# Nanobody variants against NirD

The target is the nitrite reductase small subunit NirD from Nesterenkonia.

Target sequence: MVSTATLEHQAAPWGAEGAEAGTWHTVCDLAELEPLWAEGALIEGIQIAIVRLPDDRVYAVDHWDPRAGANVMARGIVGSAQGQPTLASPIFKQVYDLTTGQCISEEEAPSLRTYPVDVVEGLVRVQV

Starting nanobody, numbered sequentially along the chain: QVQLVESGGGLVQAGGSLRLSCAASGFTLSEATVNWFRRAPGKEREFVAAIDYEGGWTFYTDSVQGRFTISRDHAKNTVSLQMNSLRPEDTAVYYCAANRLEDYEAMKYWGQGTRVTVSA

The two are predicted to dock like this:
Amino acid sequence: MVSTATLEHQAAPWGAEGAEAGTWHTVCDLAELEPLWAEGALIEGIQIAIVRLPDDRVYAVDHWDPRAGANVMARGIVGSAQGQPTLASPIFKQVYDLTTGQCISEEEAPSLRTYPVDVVEGLVRVQV
Amino acid sequence: QVQLVESGGGLVQAGGSLRLSCAASGFTLSEATVNWFRRAPGKEREFVAAIDYEGGWTFYTDSVQGRFTISRDHAKNTVSLQMNSLRPEDTAVYYCAANRLEDYEAMKYWGQGTRVTVSA
């Protein structure tokens, strides 16, 4: 049911700087995210994979898979390892911990960048 | 020829139990994250329960926590939803869906649904 098209909303124009603090952008209603499914979003020119868990925790990581050299993470499969939510890349199947971005299936593999996410009044926001 | 088929629905009195089964042909469910959804008449589909492809995590929506149990049977290539202490508000068509990686992309497959009716 859920597709990548529903999460390509343009972020609000306020704030945002190249600074470390970043700016919060409203992306979508939480209800638009299917639990245990990854969706792509474009925020400030950055492609981001967003994952909702059934208990309404939400994670955001780079869409760019550093191992594959491609924007593919939102096409991966959501799972778990050692009590942490994961996203497995569709290309070489490496598994990334969604809380840290660390690849846990290969030693010394590159990490995904993670982005702060919150849900405010039913709206998913990502800090870029 | 990938198929998911639900079974085990039926009519049951409140407080009773049913066991739903989701059987796969054309692929192995052991490599899939499997979800159960339900749709009550006139309502949108809602998430019920899930088991991830590693088998280490299960999730349940709040209204079924403690009453429903999802489990995997590798030998039969099935995922089951044991539903205990059923309530009239559990009345719905129940669907299974399987998410797995194929040809470098996550694919989602849906069953046709099985009807559960819980009478007062």
């Amino acid at each position: 049911m859920v597709s990548t098209a529903t999460l390509e909303h343009q972020a609000a124009p306020w704030g945002a700087e190249g600074a470390e603090a970043g700016t919060w952008h409203t992306v979508c209603d939480l209800a638009e995210l299917e639990p245990l499914w990854a969706e792509g979003a474009l925020i400030e020119g950055i492609q981001i994979a967003i994952v909702r868990l059934p208990d309404d925790r939400v994670y955001a990581v780079d869409h760019w898979d550093p191992r594959a050299g491609a924007n593919v993470m939102a096409r991966g499969i959501v799972g778990s390892a050692q009590g942490q939510p994961t996203l497995a890349s569709p290309i070489f199947k490496q598994v990334y911990d969604l809380t840290t971005g660390q690849c846990i299936s290969e030693e010394e593999a590159p990490s995904l960048r993670t982005y702060p996410v919150d849900v405010v009044e039913g709206l998913v926001r990502v800090q870029v | 020829q990938v198929q998911l088929v639900e079974s085990g629905g039926g009519l049951v009195q409140a407080g009773g139990s049913l066991r739903l089964s989701c059987a796969a042909s054309g692929f192995t469910l052991s490599e899939a994250t499997v979800n159960w959804f339900r749709r009550a008449p006139g309502k949108e589909r809602e998430f019920v329960a899930a088991i991830d492809y590693e088998g280490g995590w299960t999730f349940y929506t709040d209204s079924v926590q403690g009453r429903f149990t999802i489990s995997r049977d590798h030998a039969k290539n099935t995922v089951s939803l044991q539903m205990n202490s059923l309530r009239p508000e559990d009345t719905a068509v129940y669907y299974c869906a399987a998410n797995r990686l194929e040809d470098y992309e996550a694919m989602k497959y849906w069953g046709q649904g099985t009807r559960v009716t819980v009478s007062a």

All structures and binding outcomes here are computed predictions, not laboratory measurements.

## Round 1

Changing the binder's D to E at position 52, in CDR2, is expected to reduce affinity sharply. D52 hydrogen-bonds to target S80, including its backbone. Glutamate keeps the charge but reaches farther, which may not suit this version of the loop, and the variant has no reliable pose. The starting design remains the current lead.

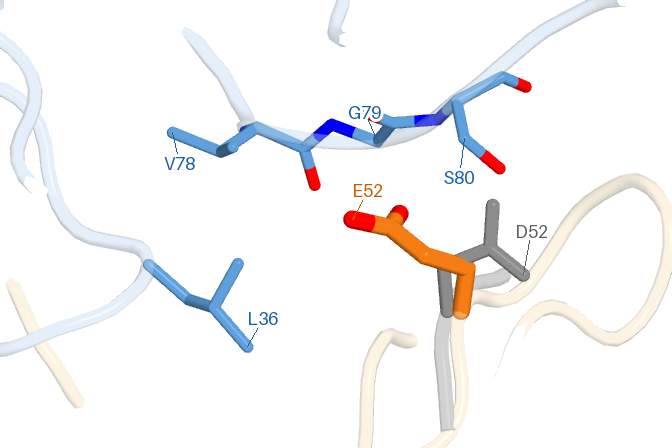
D to E at position 52 overlaid on the starting pose, with the old side chain gray, the new one orange and target L36, V78, G79 and S80 blue. The close-ups each come from a single predicted structure, whose polar contacts are dashed; the text follows the consensus of the predictions, so the two can differ.

## Round 2

With D to I at position 52 and M to K at position 107, in CDR3, the nanobody is predicted to bind far better. I52 trades the hydrogen bonds for packing against target L36, G79 and S80, while K107 only grazes target W37. Binder E54 and N99 gain hydrogen bonds to target S80 and L36 respectively, and binder T33 loses its bond to target V78.

Nonpolar packing may spare the cost of burying a charge, although neither change is tested alone. Both carry forward.

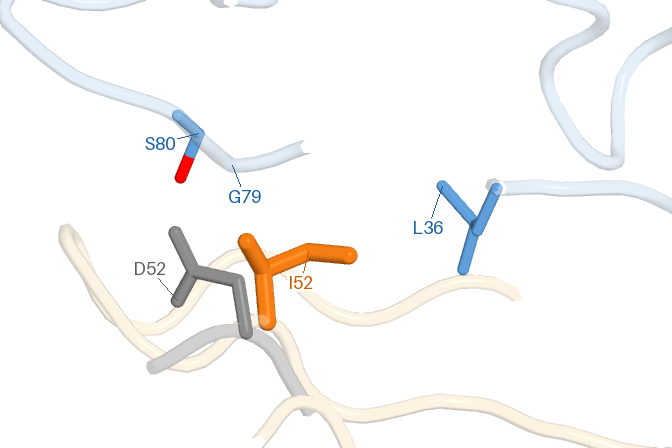
D to I at position 52, beside target L36, G79 and S80.

## Round 3

Combining I to H at position 52, L to Y at position 101 and K to Q at position 108 is predicted to be very harmful. In the current lead, CDR3's L101 rests against target I77, P90 and K93, and its K108 forms a salt bridge with target E34. Glutamine cannot keep that charge pair, and the new rings may fit poorly, but no dependable pose shows which matters.

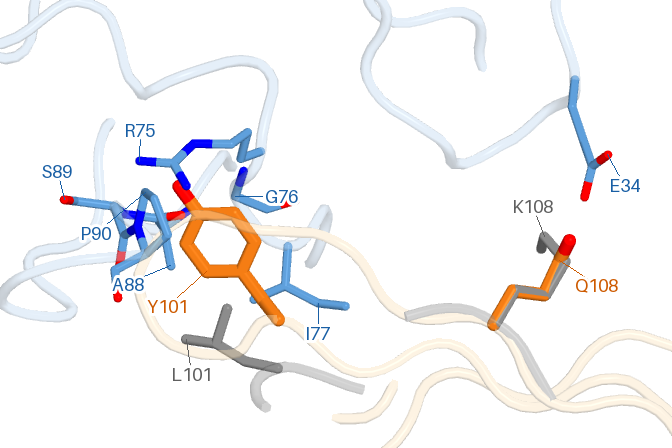
L to Y at position 101 and K to Q at position 108, overlaid near target E34, I77 and P90.

## Round 4

Expected affinity falls steeply with F to N at position 59 and Y to V at position 104. Binder F59 in CDR2 lies against target P54, and binder Y104 in CDR3 against target I91. The variant's placement is uncertain, but removing both rings probably costs hydrophobic coverage.

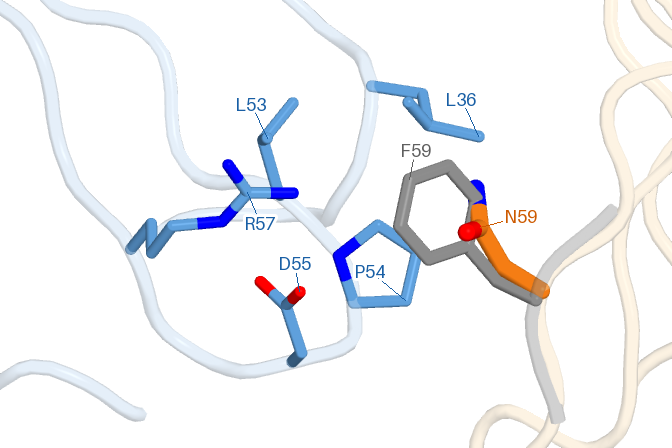
F to N at position 59, overlaid near target L36, L53 and P54.

## Round 5

A CDR3 with Y to G at position 104, E to L at position 105 and A to D at position 106 is predicted to bind much worse. The original stretch covers target I91, R75, W37 and I77, with a backbone hydrogen bond from binder A106 to target R75. No convincing complex emerges. Glycine may loosen the loop, and aspartate would put a charge against nonpolar side chains.

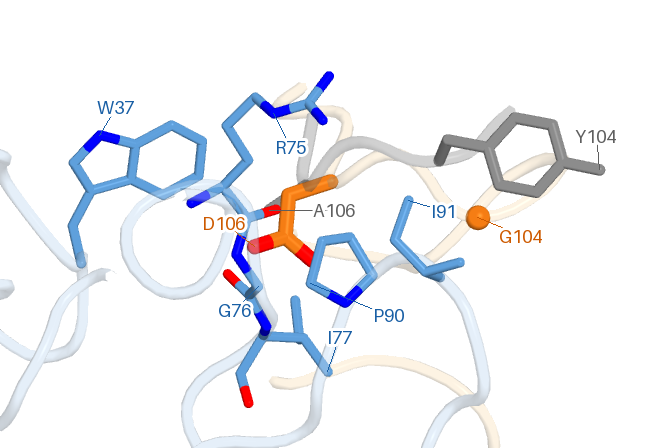
A to D at position 106 and Y to G at position 104, overlaid near target W37, R75 and I91.

## Round 6

Changing W to H at position 57, in CDR2, is expected to enhance affinity. W57 spreads over target S80, G83, Q84 and P85, whereas H57 touches only S80. Binder F59 regains contact with target L36, and binder E54 loses its bond to target S80. A smaller ring may be easier to accommodate, though the contacts do not clearly explain the gain. H57 joins the current lead.

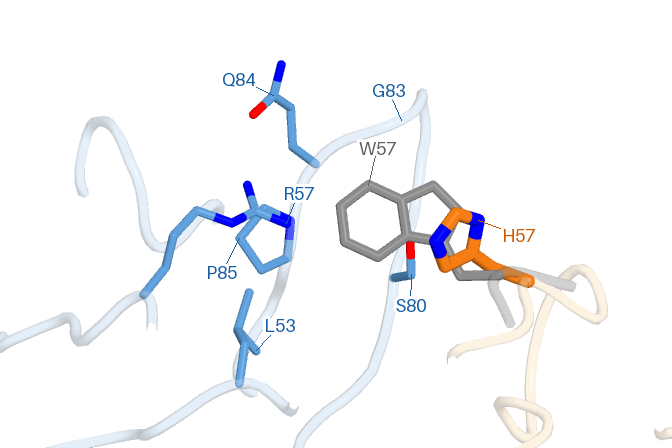
W to H at position 57, beside target S80, G83, Q84 and P85.

## Round 7

Together, I to D at position 52 and Y to G at position 104 are predicted to do serious harm. They remove the side chains that cover target L36, G79, S80 and I91. Lost packing in both loops is a plausible cause, but the variant cannot be placed reliably.

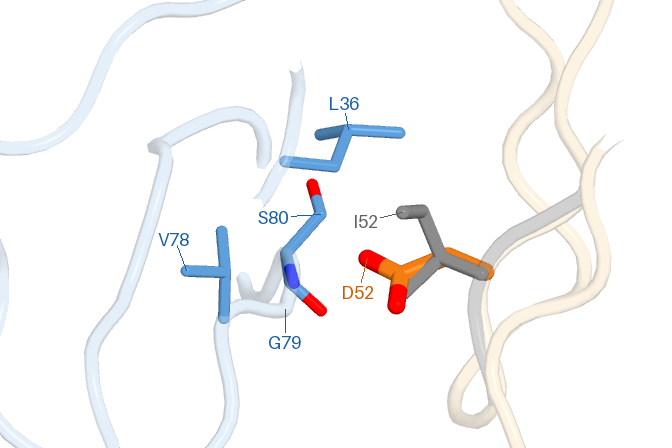
I to D at position 52, overlaid near target L36, G79 and S80.

## Round 8

On its own, I to E at position 52 is expected to reduce affinity greatly. E52 touches target G79 and hydrogen-bonds to S80 but gives up L36. Binder T33, N35 and F37 gain contacts around target P35 and L36, while binder H57, N99 and A106 lose theirs with target S80, L36 and W37 respectively. With these neighbors, glutamate seems to unsettle the wider interface.

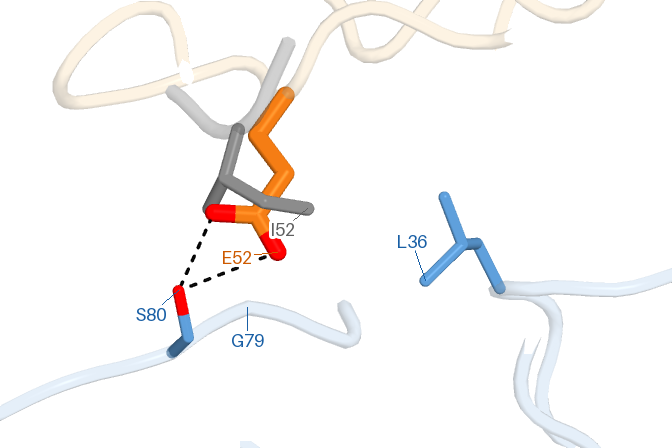
I to E at position 52, beside target L36, G79 and S80.

## Round 9

The variant with I to N at position 52 is predicted to bind worse. It adopts a different pose, in which N52 lies against target P90 and I91 and hydrogen-bonds to the backbone of I91 and F92. These bonds apparently do not make up for leaving the original arrangement.

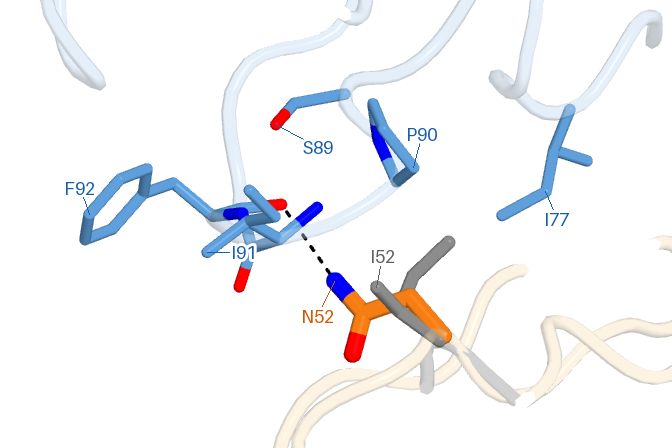
I to N at position 52 near target P90, I91 and F92, with the earlier binder overlaid on the variant's pose.

## Round 10

Changing H to Y at position 57 is predicted to be harmless, with no clear gain. Either ring rests on target S80, suggesting that this contact does not need histidine's particular chemistry. The current lead keeps H57.

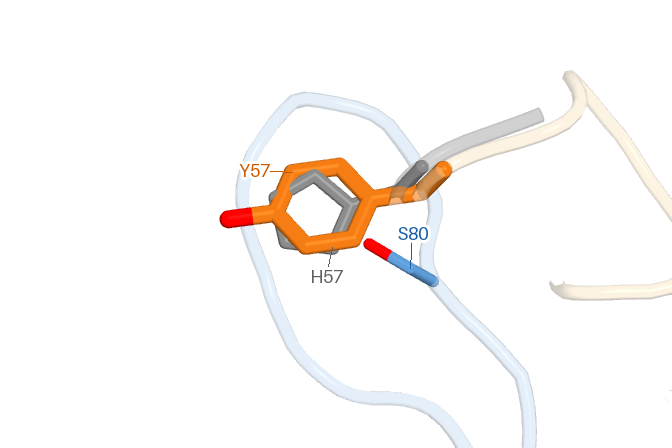
H to Y at position 57, beside target S80.

## Round 11

Much weaker binding is predicted for T to V at position 33, N to S at position 99 and K to L at position 108. T33 in CDR1 only brushes target L36 and V78, but binder N99 bonds to the L36 backbone and binder K108 pairs with target E34. Serine may be too short for that bond, and leucine has no charge. Without a trustworthy pose, the cause stays open.

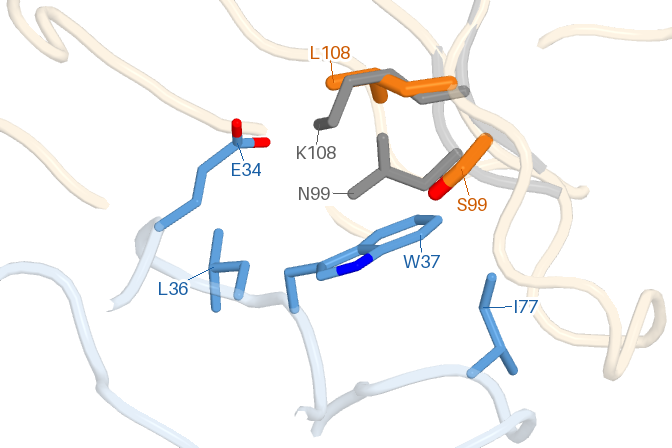
K to L at position 108 and N to S at position 99, overlaid near target E34, L36 and W37.

## Round 12

Pairing G to E at position 55 with H to Y at position 57 is expected to reduce affinity severely. Binder G55 has no stable target contact, binder H57 touches target S80, and the variant's pose is unresolved. Since Y57 alone is tolerated, the trouble probably lies with E55 in this particular CDR2, or with the pairing.

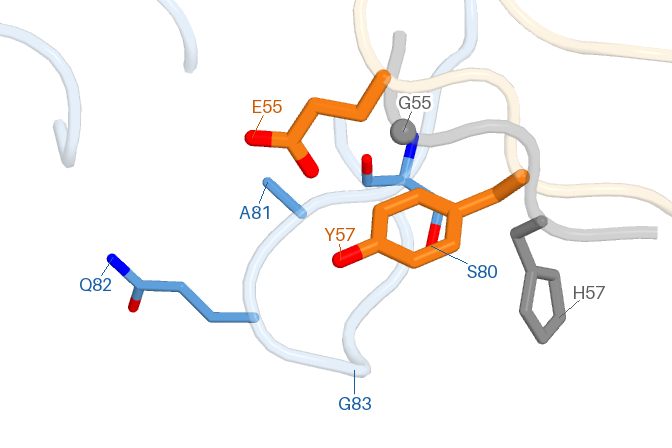
G to E at position 55 and H to Y at position 57, near target S80, A81 and Q82.

## Round 13

With Y to S at position 53, K to Y at position 107 and K to F at position 108, predicted binding is far worse. Binder Y53 in CDR2 covers target I77 and G79, and binder K107 and K108 sit by target W37. No clear pose results. Losing the Y53 ring and the salt bridge from K108 to target E34 could each contribute.

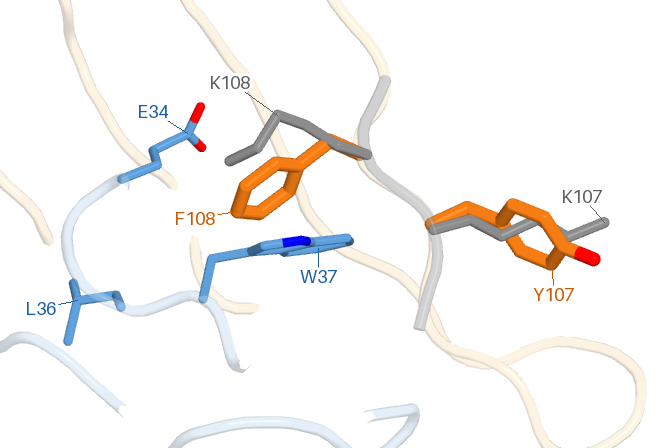
K to Y at position 107 and K to F at position 108, overlaid near target E34, L36 and W37.

## Round 14

The set of Y to F at position 53, F to M at position 59 and A to L at position 106 is predicted to be very harmful. F53 keeps target I77 but loses G79, and M59 keeps target L36 but loses P54. L106 touches target W37 and I77 but lacks alanine's backbone bond to R75, and binder N99 loses its bond to target L36. Bulk at position 106 may displace CDR3, though that change is not isolated.

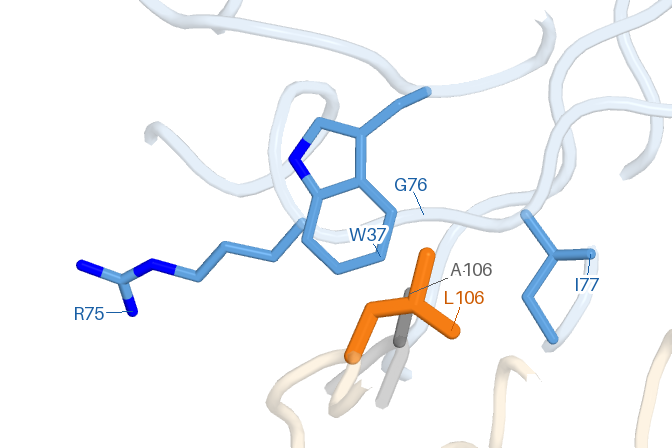
A to L at position 106, beside target W37, R75 and I77.

## Round 15

Making I to E at position 52 alongside H to Y at position 57 brings a large drop in expected affinity. Both original residues touch target S80, and the new contacts cannot be assigned with confidence. The result echoes round 8, suggesting that tyrosine does not compensate for the glutamate.

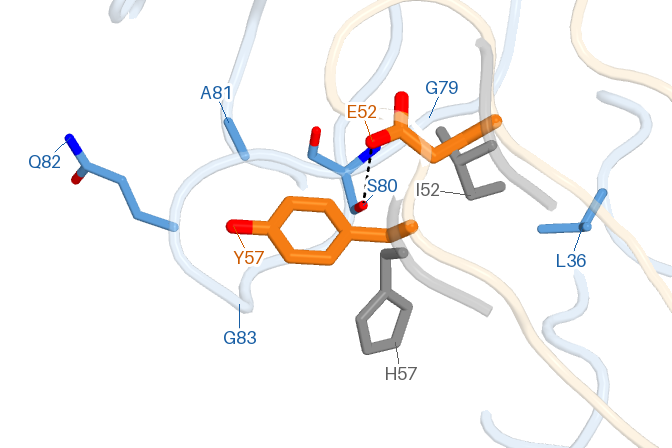
I to E at position 52 and H to Y at position 57, near target L36, G79 and S80.

## Round 16

Combining I to E at position 52, E to L at position 54 and G to E at position 55 is predicted to be helpful. E52 lies along target G79 and S80 and bonds to the S80 backbone. Where E54 only skims target S80, L54 reaches the nonpolar V95. E55 adds contact with target A81 and a bond to the Q82 backbone, while binder T33 and Y53 both engage target V78.

Each glutamate appears in poorer variants above, so its value seems to depend on context. L54 may seat the loop so that both can accept backbone hydrogen bonds, but it is not tested alone. All three changes enter the current lead.

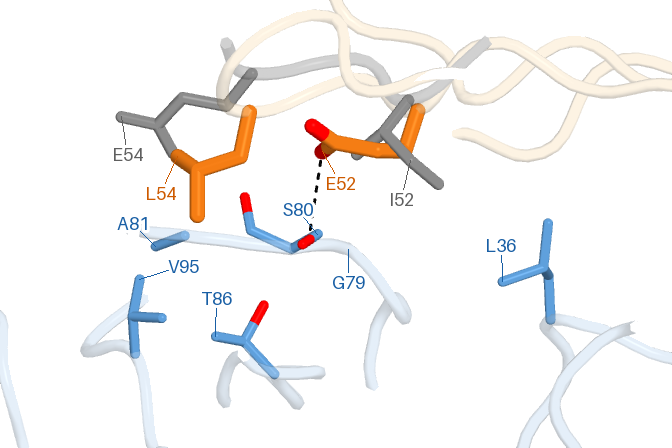
I to E at position 52 and E to L at position 54, beside target G79, S80 and V95.

## Round 17

After E to R at position 55 and Y to L at position 104, the nanobody is predicted to bind much worse. Arginine is ill suited to replace glutamate's bond with the target Q82 backbone, and leucine may cover target I91 less well than a ring. The modelled complex is too uncertain to separate these possibilities.

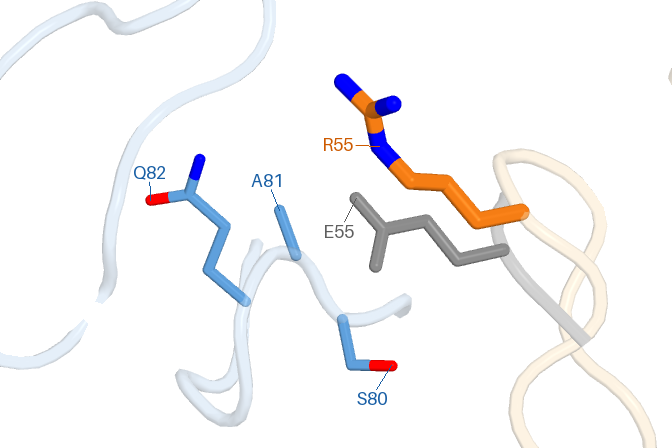
E to R at position 55, overlaid near target S80, A81 and Q82.

## Round 18

Changing Y to W at position 53 is expected to leave affinity about the same. Y53 lies over target I77, V78 and G79, while W53 touches target I77 and A88 and bonds to the V78 backbone. The exchange appears even, and Y53 stays.

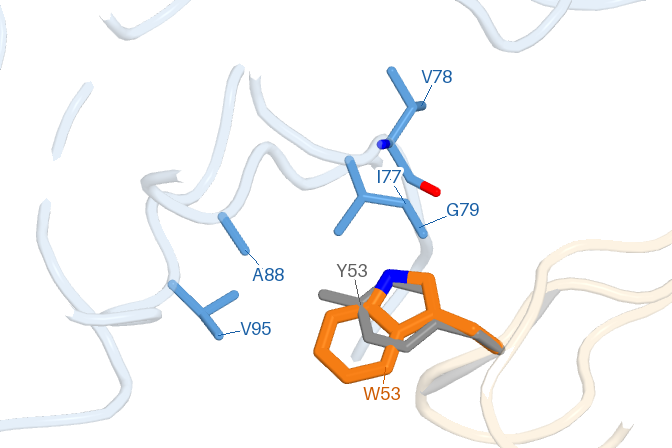
Y to W at position 53, beside target I77, V78 and A88.

## What the predictions favor

The best design overall is the round 16 variant, predicted to bind far better than the start. It differs by carrying E52, L54, E55, H57 and K107.

Final sequence: QVQLVESGGGLVQAGGSLRLSCAASGFTLSEATVNWFRRAPGKEREFVAAIEYLEGHTFYTDSVQGRFTISRDHAKNTVSLQMNSLRPEDTAVYYCAANRLEDYEAKKYWGQGTRVTVSA

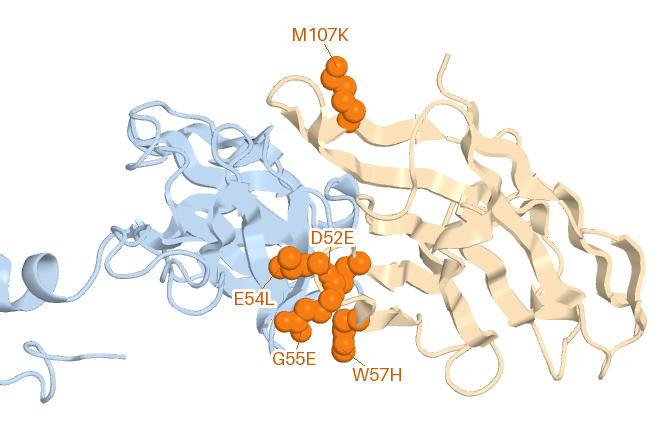
The final complex, with the target pale blue, the binder pale orange and side chains that differ from the start as orange spheres.

Along the target's I77 to Q82 stretch, the predictions favor hydrogen bonds to the backbone, from binder T33, E52 and E55, flanked by packing from an aromatic at position 53 and L54 on target V95. E52, L54 and E55 are favored as a set; without its partners, glutamate at position 52 ranks far below isoleucine. At position 57, histidine or tyrosine is preferred to tryptophan.

Around target E34 to W37, the favored designs pair binder R45 and K108 with E34, bond binder N99 to the L36 backbone, and supply aromatic packing from binder F37, F47 and F59. Their CDR3 keeps hydrophobic L101 and Y104 against target P90 and I91, and a small A106 bonded to the target R75 backbone.

The predictions argue against removing the positive charge at position 108, stripping the rings from positions 53, 59 or 104, and adding bulk or charge at position 106. These cautions come from combined changes, so each position's share remains uncertain.